Shaping a nanobody against a MoaF-like protein

The nanobody covers a patch of a MoaF-like domain-containing protein from Veillonellaceae. Strands there supply many aromatic and other nonpolar side chains, while the adjoining loops mix charged, polar and nonpolar residues.

Target sequence: MFFDYVKNKKVSVHYESGFAFDIVYPEKDVLQWIPTSDKSLAPSGREHYEVEEVSDKIFYVNWVEETGVVVSQILNFNSNKVLAFMTWNDEKGRGGRASIFHKGTFEIR

Starting nanobody: QLQLVESGGGLVQAGGSMRLSCAASRNIRSYAVGWHRQAPGKQRELVAKIYGRVTDYADSVKGRFTISRDNTKNTVYLQMNSLKVEDTAVYYCAASNRETLDFYWGQGTQVTVSS

The predicted pose of the binder on its target:
């Protein structure tokens, strides 16, 4: 189960864009994220997530933030690679949405 | 393309209060917003920031300043109480999406606290 991989751990994510976050999992189905780079004005967030193991040690983690940001994240524990598709409301975007596709690595501490 | 306009600055006596407004040209619900200030001869510093309902403050303003937002008006506020002469600065509003590198800045509004 995904929670067994992350309980009592800190997942440090580093995207190629220069964004970095620490994620902790205080409960099953709950995560907290904290920016660890100086590129974000956001203080932190606490999210209820849904997860599926889509292949051996590869997890598809999804959540919706109160701001309307949606995050679809892949954590590959075989390679320590992370992918995140993120989208938010943008009246000028396709379908009224803007998005970004982040790629990076993570480490467990 | 996101435009930010600060207002509400001016002259106030020490111990007084003032509220700054940052009006955005479009919906900023998904954006993190910060208030920064720059005193003469000093570097610009973050004083408060907000994302959703989560806020954080510089130690020098905790308990005196409150950041808030009204998404229906695309506006973020900085309520400043118990003002001190050292709070004198140009105050800037900044906004960014938490997942992009783009920052948007306002032009600033002067706050002058007299003794």
């Amino acid at each position: 189960m995904f929670f067994d991989y992350v309980k009592n751990k800190k997942v440090s994510v580093h995207y190629e864009s220069g964004f970095a976050f620490d994620i902790v999992y205080p409960e099953k189905d709950v995560l907290q994220w904290i920016p660890t780079s100086d590129k974000s004005l956001a203080p932190s967030g606490r999210e209820h997530y849904e997860v599926e193991e889509v292949s051996d040690k590869i997890f598809y983690v999804n959540w919706v933030e109160e701001t309307g940001v949606v995050v679809s994240q892949i954590l590959n524990f075989n390679s320590n690679k992370v992918l995140a598709f993120m989208t938010w409301n943008d009246e000028k975007g396709r379908g009224g949405r803007a998005s970004i596709f982040h790629k990076g690595t993570f480490e467990i501490r | 393309q996101l435009q930010l306009v600060e207002s509400g600055g001016g002259l106030v006596q020490a111990g007084g209060s003032m509220r700054l407004s940052c009006a955005a040209s479009r919906n900023i619900r998904s954006y993190a917003v910060g208030w920064h200030r720059q005193a003469p001869g000093k570097q610009r510093e973050l004083v408060a920031k907000i994302y959703g309902r989560v806020t954080d403050y510089a130690d020098s303003v905790k308990g005196r300043f409150t950041i808030s937002r009204d998404n229906t008006k695309n506006t973020v506020y900085l309520q400043m109480n118990s003002l001190k002469v050292e709070d004198t600065a140009v105050y800037y509003c900044a906004a960014s999406n938490r997942e992009t590198l783009d920052f948007y800045w306002g032009q600033g509004t002067q706050v002058t606290v007299s003794s």

All structures and changes in binding described here are computed rather than measured. Numbering runs sequentially along each chain, without an antibody scheme. Each variant makes one substitution in the incumbent, the best design so far, and is compared with it.

What does L101P do in CDR3, where the leucine rests against target F19 and K39?

Result: It is predicted to stabilize the complex and is carried forward. Proline touches the same two residues, so the benefit may come from its ring restricting the loop's backbone.

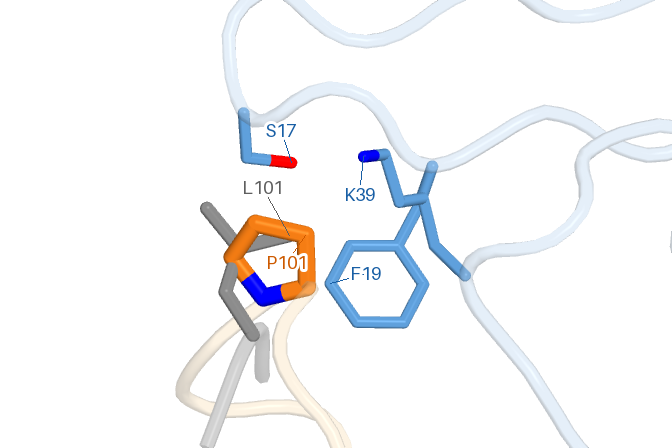
L101P beside target S17, F19 and K39, with the old side chain gray, the new one orange and target residues blue. Throughout, dashed lines are the polar contacts of just the one model drawn; the text goes by what most predictions agree on, which may be fewer bonds.

Binder K49, in CDR2, lies against target P43. How does K49Y fare?

Result: Predicted affinity is far lower, and lysine stays. No reliable binding arrangement emerges, possibly because the broad ring does not fit where a flexible chain did.

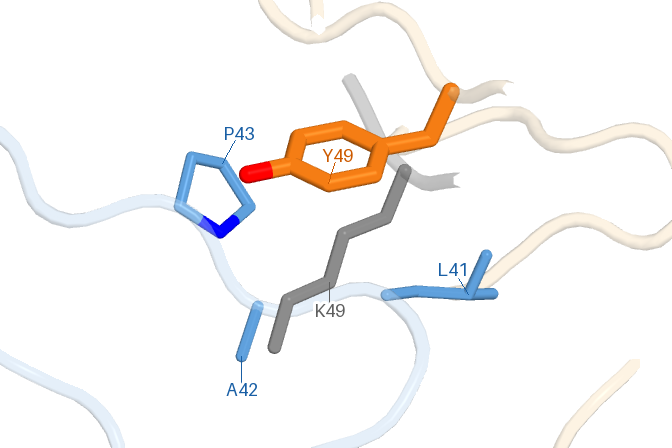
K49Y with target L41, A42 and P43.

What follows from P101G, which removes the ring touching target F19 and K39?

Result: The substitution is predicted to diminish binding, so proline remains. Glycine only grazes those residues and probably loosens the loop as well.

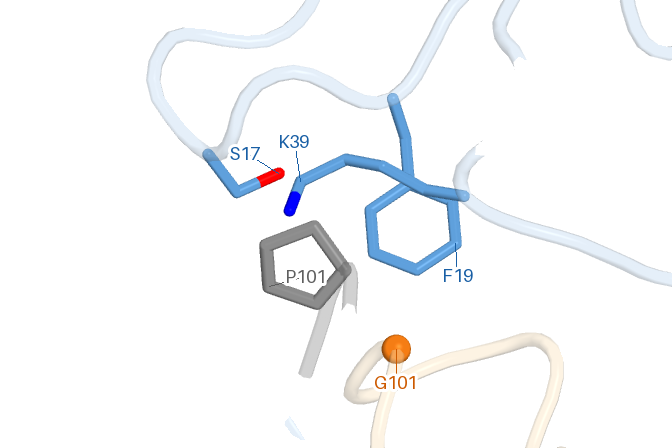
P101G near target S17, F19 and K39.

In CDR3, S96 touches target L41 and hydrogen bonds to its backbone. What is the effect of S96L?

Result: It is predicted to destabilize the complex and is dropped. Leucine reaches target K39 and L41, but the hydrogen bond goes, and binder A32 and Y51 lose contact with target A42. The added bulk seems to shift how this target loop sits.

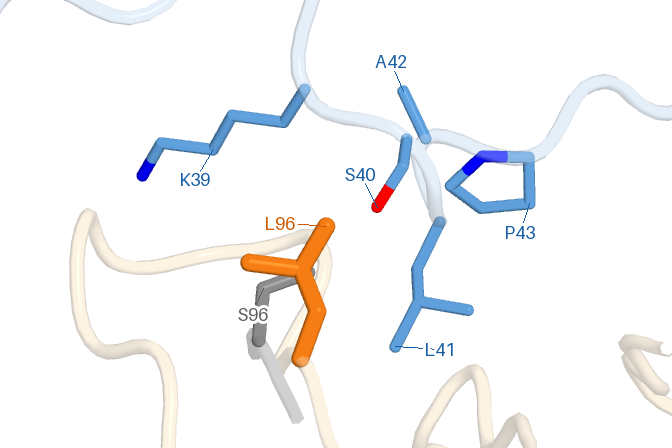
S96L along the target stretch from K39 to P43.

How does D56I affect a CDR2 position that leans on target P43?

Result: This variant is predicted to be very damaging, and the incumbent stands. Isoleucine still meets P43, and binder K49 gains a hydrogen bond to the backbone of target L41, so the contacts do not explain the loss.

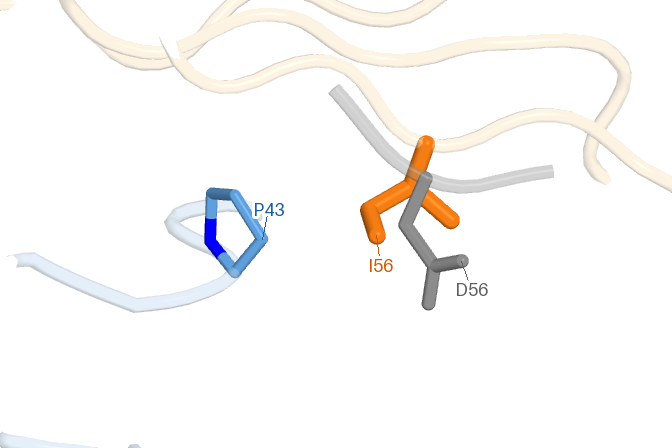
D56I next to target P43.

Binder G52, in CDR2, only brushes target E66 and T67. What happens with G52D?

Result: Binding is predicted to diminish sharply, and glycine is retained. The nanobody cannot be placed with confidence. Repulsion from target E66 could contribute, as could a lack of room for a side chain.

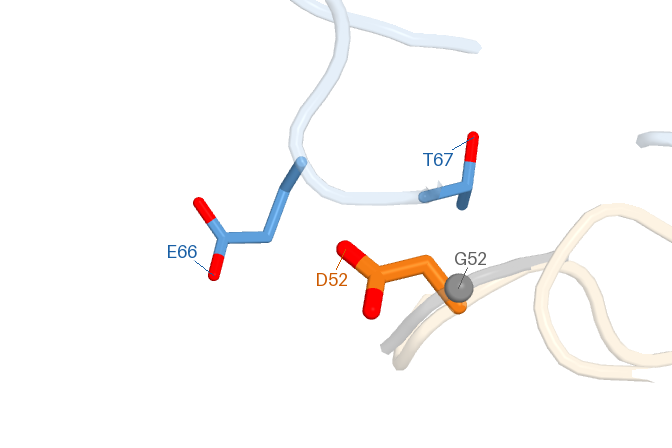
G52D beside target E66 and T67.

What about G52N, which puts a neutral amide at that same light contact with target E66 and T67?

Result: Predicted affinity is again far lower, so G52 stays. Asparagine touches T67 and hydrogen bonds to E66, but binder R53 loses its own backbone hydrogen bond to that glutamate. Charge cannot account for both variants, which suggests that the turn needs glycine's small size or backbone freedom.

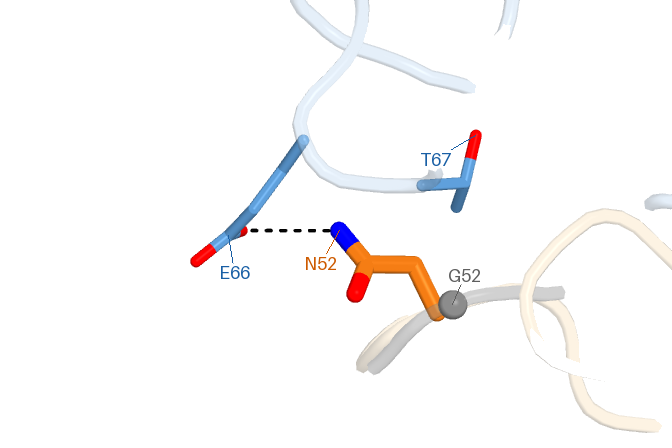
G52N beside target E66 and T67.

In CDR2, Y51 nestles against target W33, A42 and T67 and hydrogen bonds to target E65 and T67. What does Y51M change?

Result: It is predicted to destabilize the complex severely and is discarded. Methionine preserves the packing partners but neither hydrogen bond, so tyrosine's polar interactions probably matter alongside its bulk.

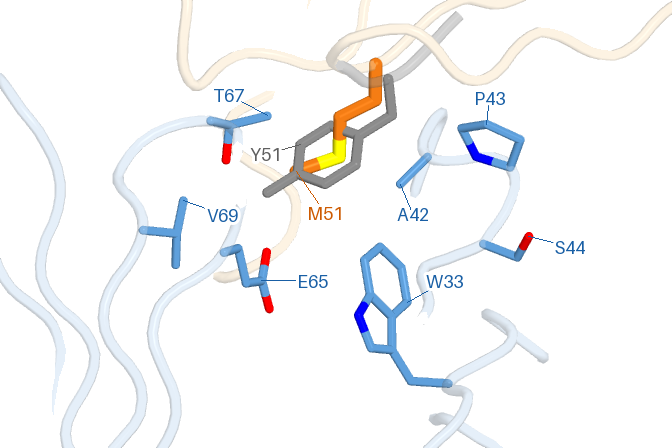
Y51M among target residues including W33, A42, E65 and T67.

How does T100V fare in CDR3, where the incumbent's threonine skims target F19?

Result: Predicted affinity is higher, and valine joins the incumbent. The contact with F19 remains faint and offers no explanation. Exchanging a hydroxyl for a methyl may suit the nonpolar surroundings while preserving the branched shape.

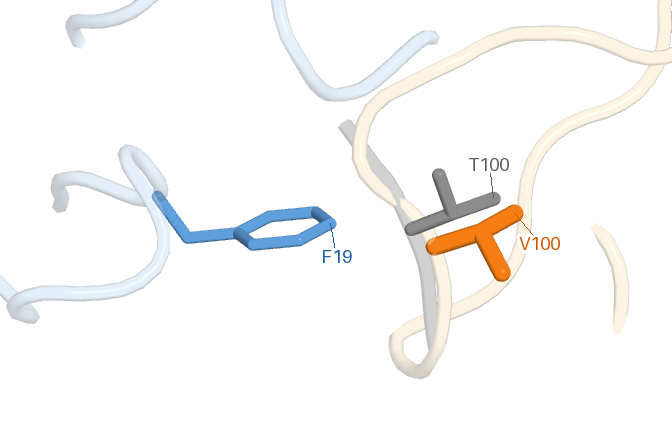
T100V near target F19.

In CDR1, R26 forms a salt bridge with target D90 but sits near the like charge of target K92. What comes of R26I?

Result: It is predicted to be tolerated, with no clear change, and the incumbent keeps arginine. Isoleucine makes no lasting target contact. Losing an attraction and a repulsion together may roughly cancel out.

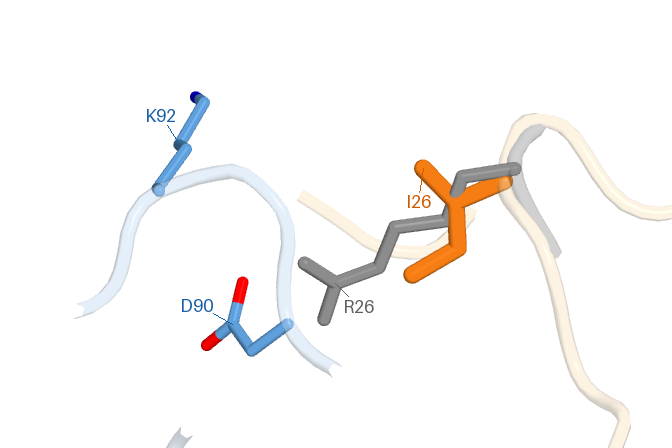
R26I with target D90 and K92.

What does D56P do, setting a ring where aspartate meets target P43?

Result: Predicted affinity falls steeply, and aspartate stays. Proline keeps the P43 contact, just as isoleucine did. Both outcomes hint that aspartate contributes something beyond packing, perhaps by supporting the shape of CDR2.

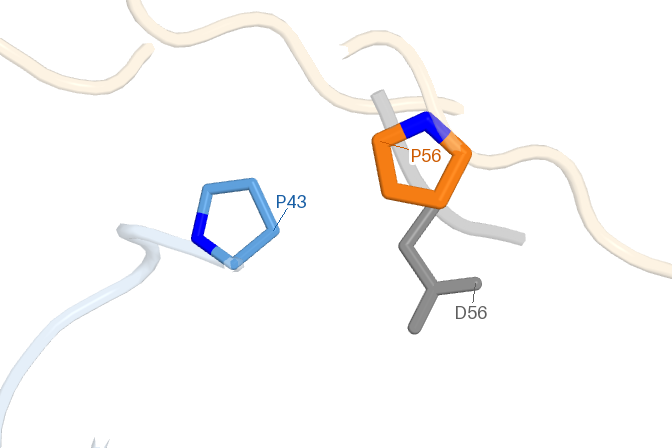
D56P next to target P43.

Binder P101 now rests mainly on target K39. How does the complex respond to P101D?

Result: The substitution is predicted to be damaging and is not kept. Aspartate forms a salt bridge with K39, but binder R98 loses a backbone hydrogen bond to target H102. As with glycine, giving up proline's constraint may be the cost, and the charge pair does not appear to repay it.

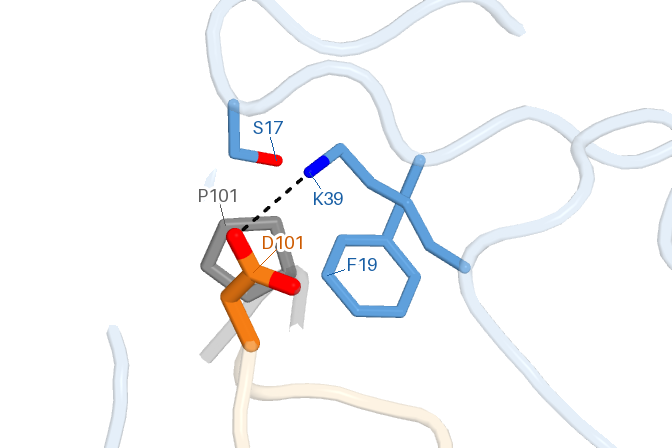
P101D near target S17, F19 and K39.

In CDR1, G34 makes only glancing contact with target L41. What happens with G34F?

Result: It is predicted to destabilize the complex greatly, leaving the incumbent unchanged. No dependable bound structure is found. A plausible reading is that glycine leaves space that target L41 needs.

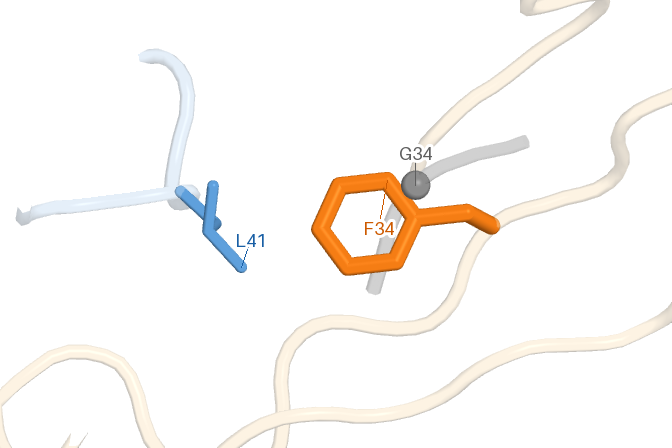
G34F beside target L41.

What is the effect of K49I, which replaces the lysine lying against target P43?

Result: Binding is predicted to diminish greatly, so lysine remains. Isoleucine touches target L41 instead, and binder D56 also loses P43. Together with the tyrosine variant, this suggests that the site favors lysine's flexible reach or its charge.

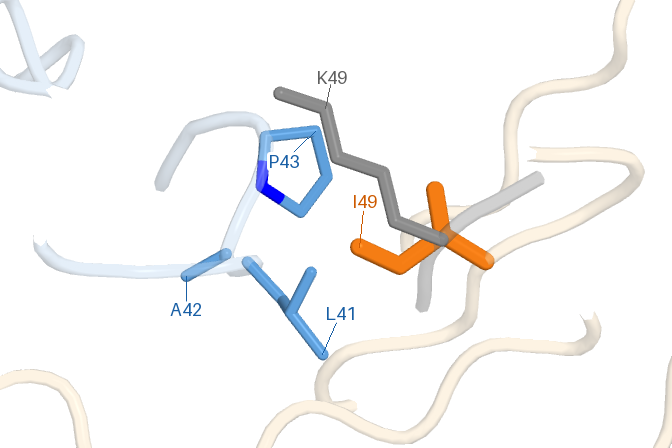
K49I with target L41, A42 and P43.

In CDR2, R53 holds target E66 through a salt bridge and a backbone hydrogen bond. How does R53P fare?

Result: Predicted affinity is lower, and arginine is retained. Proline merely rests against E66. It has neither a positive charge nor a backbone NH, which probably explains why both polar links vanish.

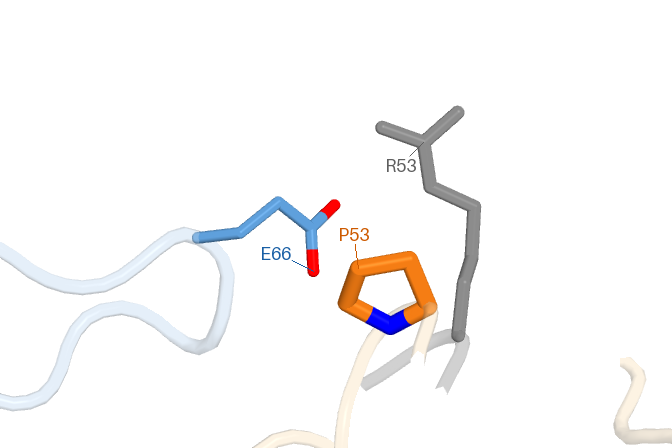
R53P next to target E66.

What does E99M do in CDR3, where the incumbent's glutamate touches target W88?

Result: It is predicted to be highly damaging and is set aside. Methionine spreads over target V69, M86, W88 and I100, and its backbone hydrogen bonds to target H102. Meanwhile, binder R98 loses its own contacts with M86 and H102. The new packing may come at the expense of the loop's arrangement, or the lost negative charge may matter.

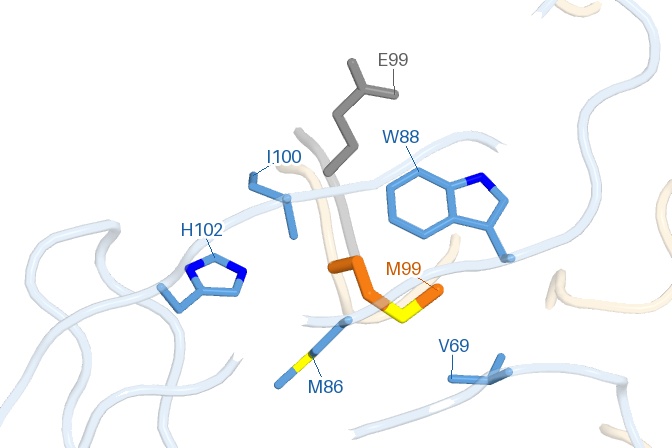
E99M among target V69, M86, W88, I100 and H102.

Binder N97, in CDR3, scarcely reaches target F19 and W88. What follows from N97I?

Result: This substitution is predicted to boost binding and is carried forward. Isoleucine settles against W88, binder R98 gains contact with target W33 and A42, and binder S30 hydrogen bonds to the backbone of target T67. Binder S30 leaves W88 and binder S96 lets go of target L41, but nonpolar packing on the tryptophan and the neighboring gains plausibly outweigh those losses.

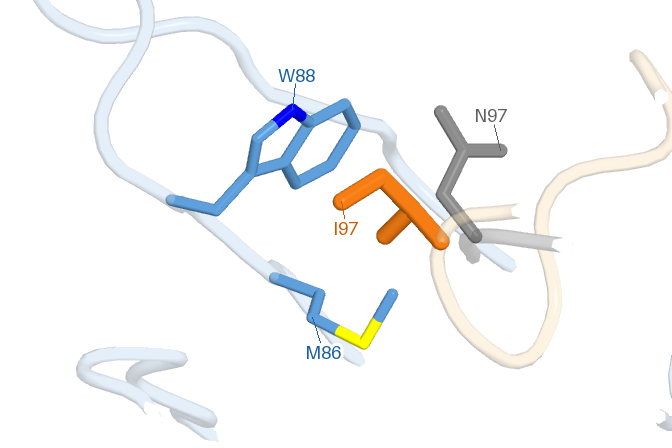
N97I beside target M86 and W88.

The best design overall is N97I+T100V+P101, with the proline supplied by L101P. Its predicted affinity is far higher than that of the starting nanobody, and its interface is modelled with confidence.

Final nanobody: QLQLVESGGGLVQAGGSMRLSCAASRNIRSYAVGWHRQAPGKQRELVAKIYGRVTDYADSVKGRFTISRDNTKNTVYLQMNSLKVEDTAVYYCAASIREVPDFYWGQGTQVTVSS

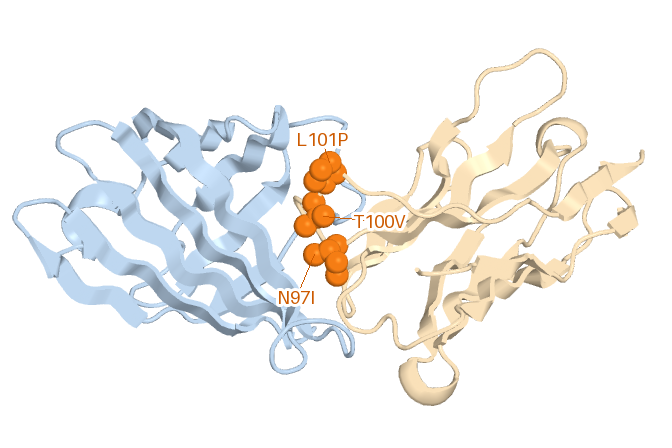
The whole final complex, with the target pale blue, the binder pale orange and the side chains changed by N97I+T100V+L101P as orange spheres.

What does this target want from a binder? In CDR3, the predictions favor compact nonpolar side chains: I97 on target W88, V100 on target W88 and I100, and a rigid P101 on target F19. Charged residues remain between them, with R98 paired to target E65 and the backbone of E99 bonded to target H102. In CDR2, they favor a tyrosine at 51 that hydrogen bonds to target E65 and T67, an arginine at 53 for target E66, and K49 and D56 beside target P43.

The predictions argue against adding bulk at binder positions 34, 52 and 96, loosening the backbone at 101, or trading the charged residues at 49, 53, 56 and 99 for nonpolar ones. They also suggest judging any new salt bridge or packing contact by what its neighbors lose.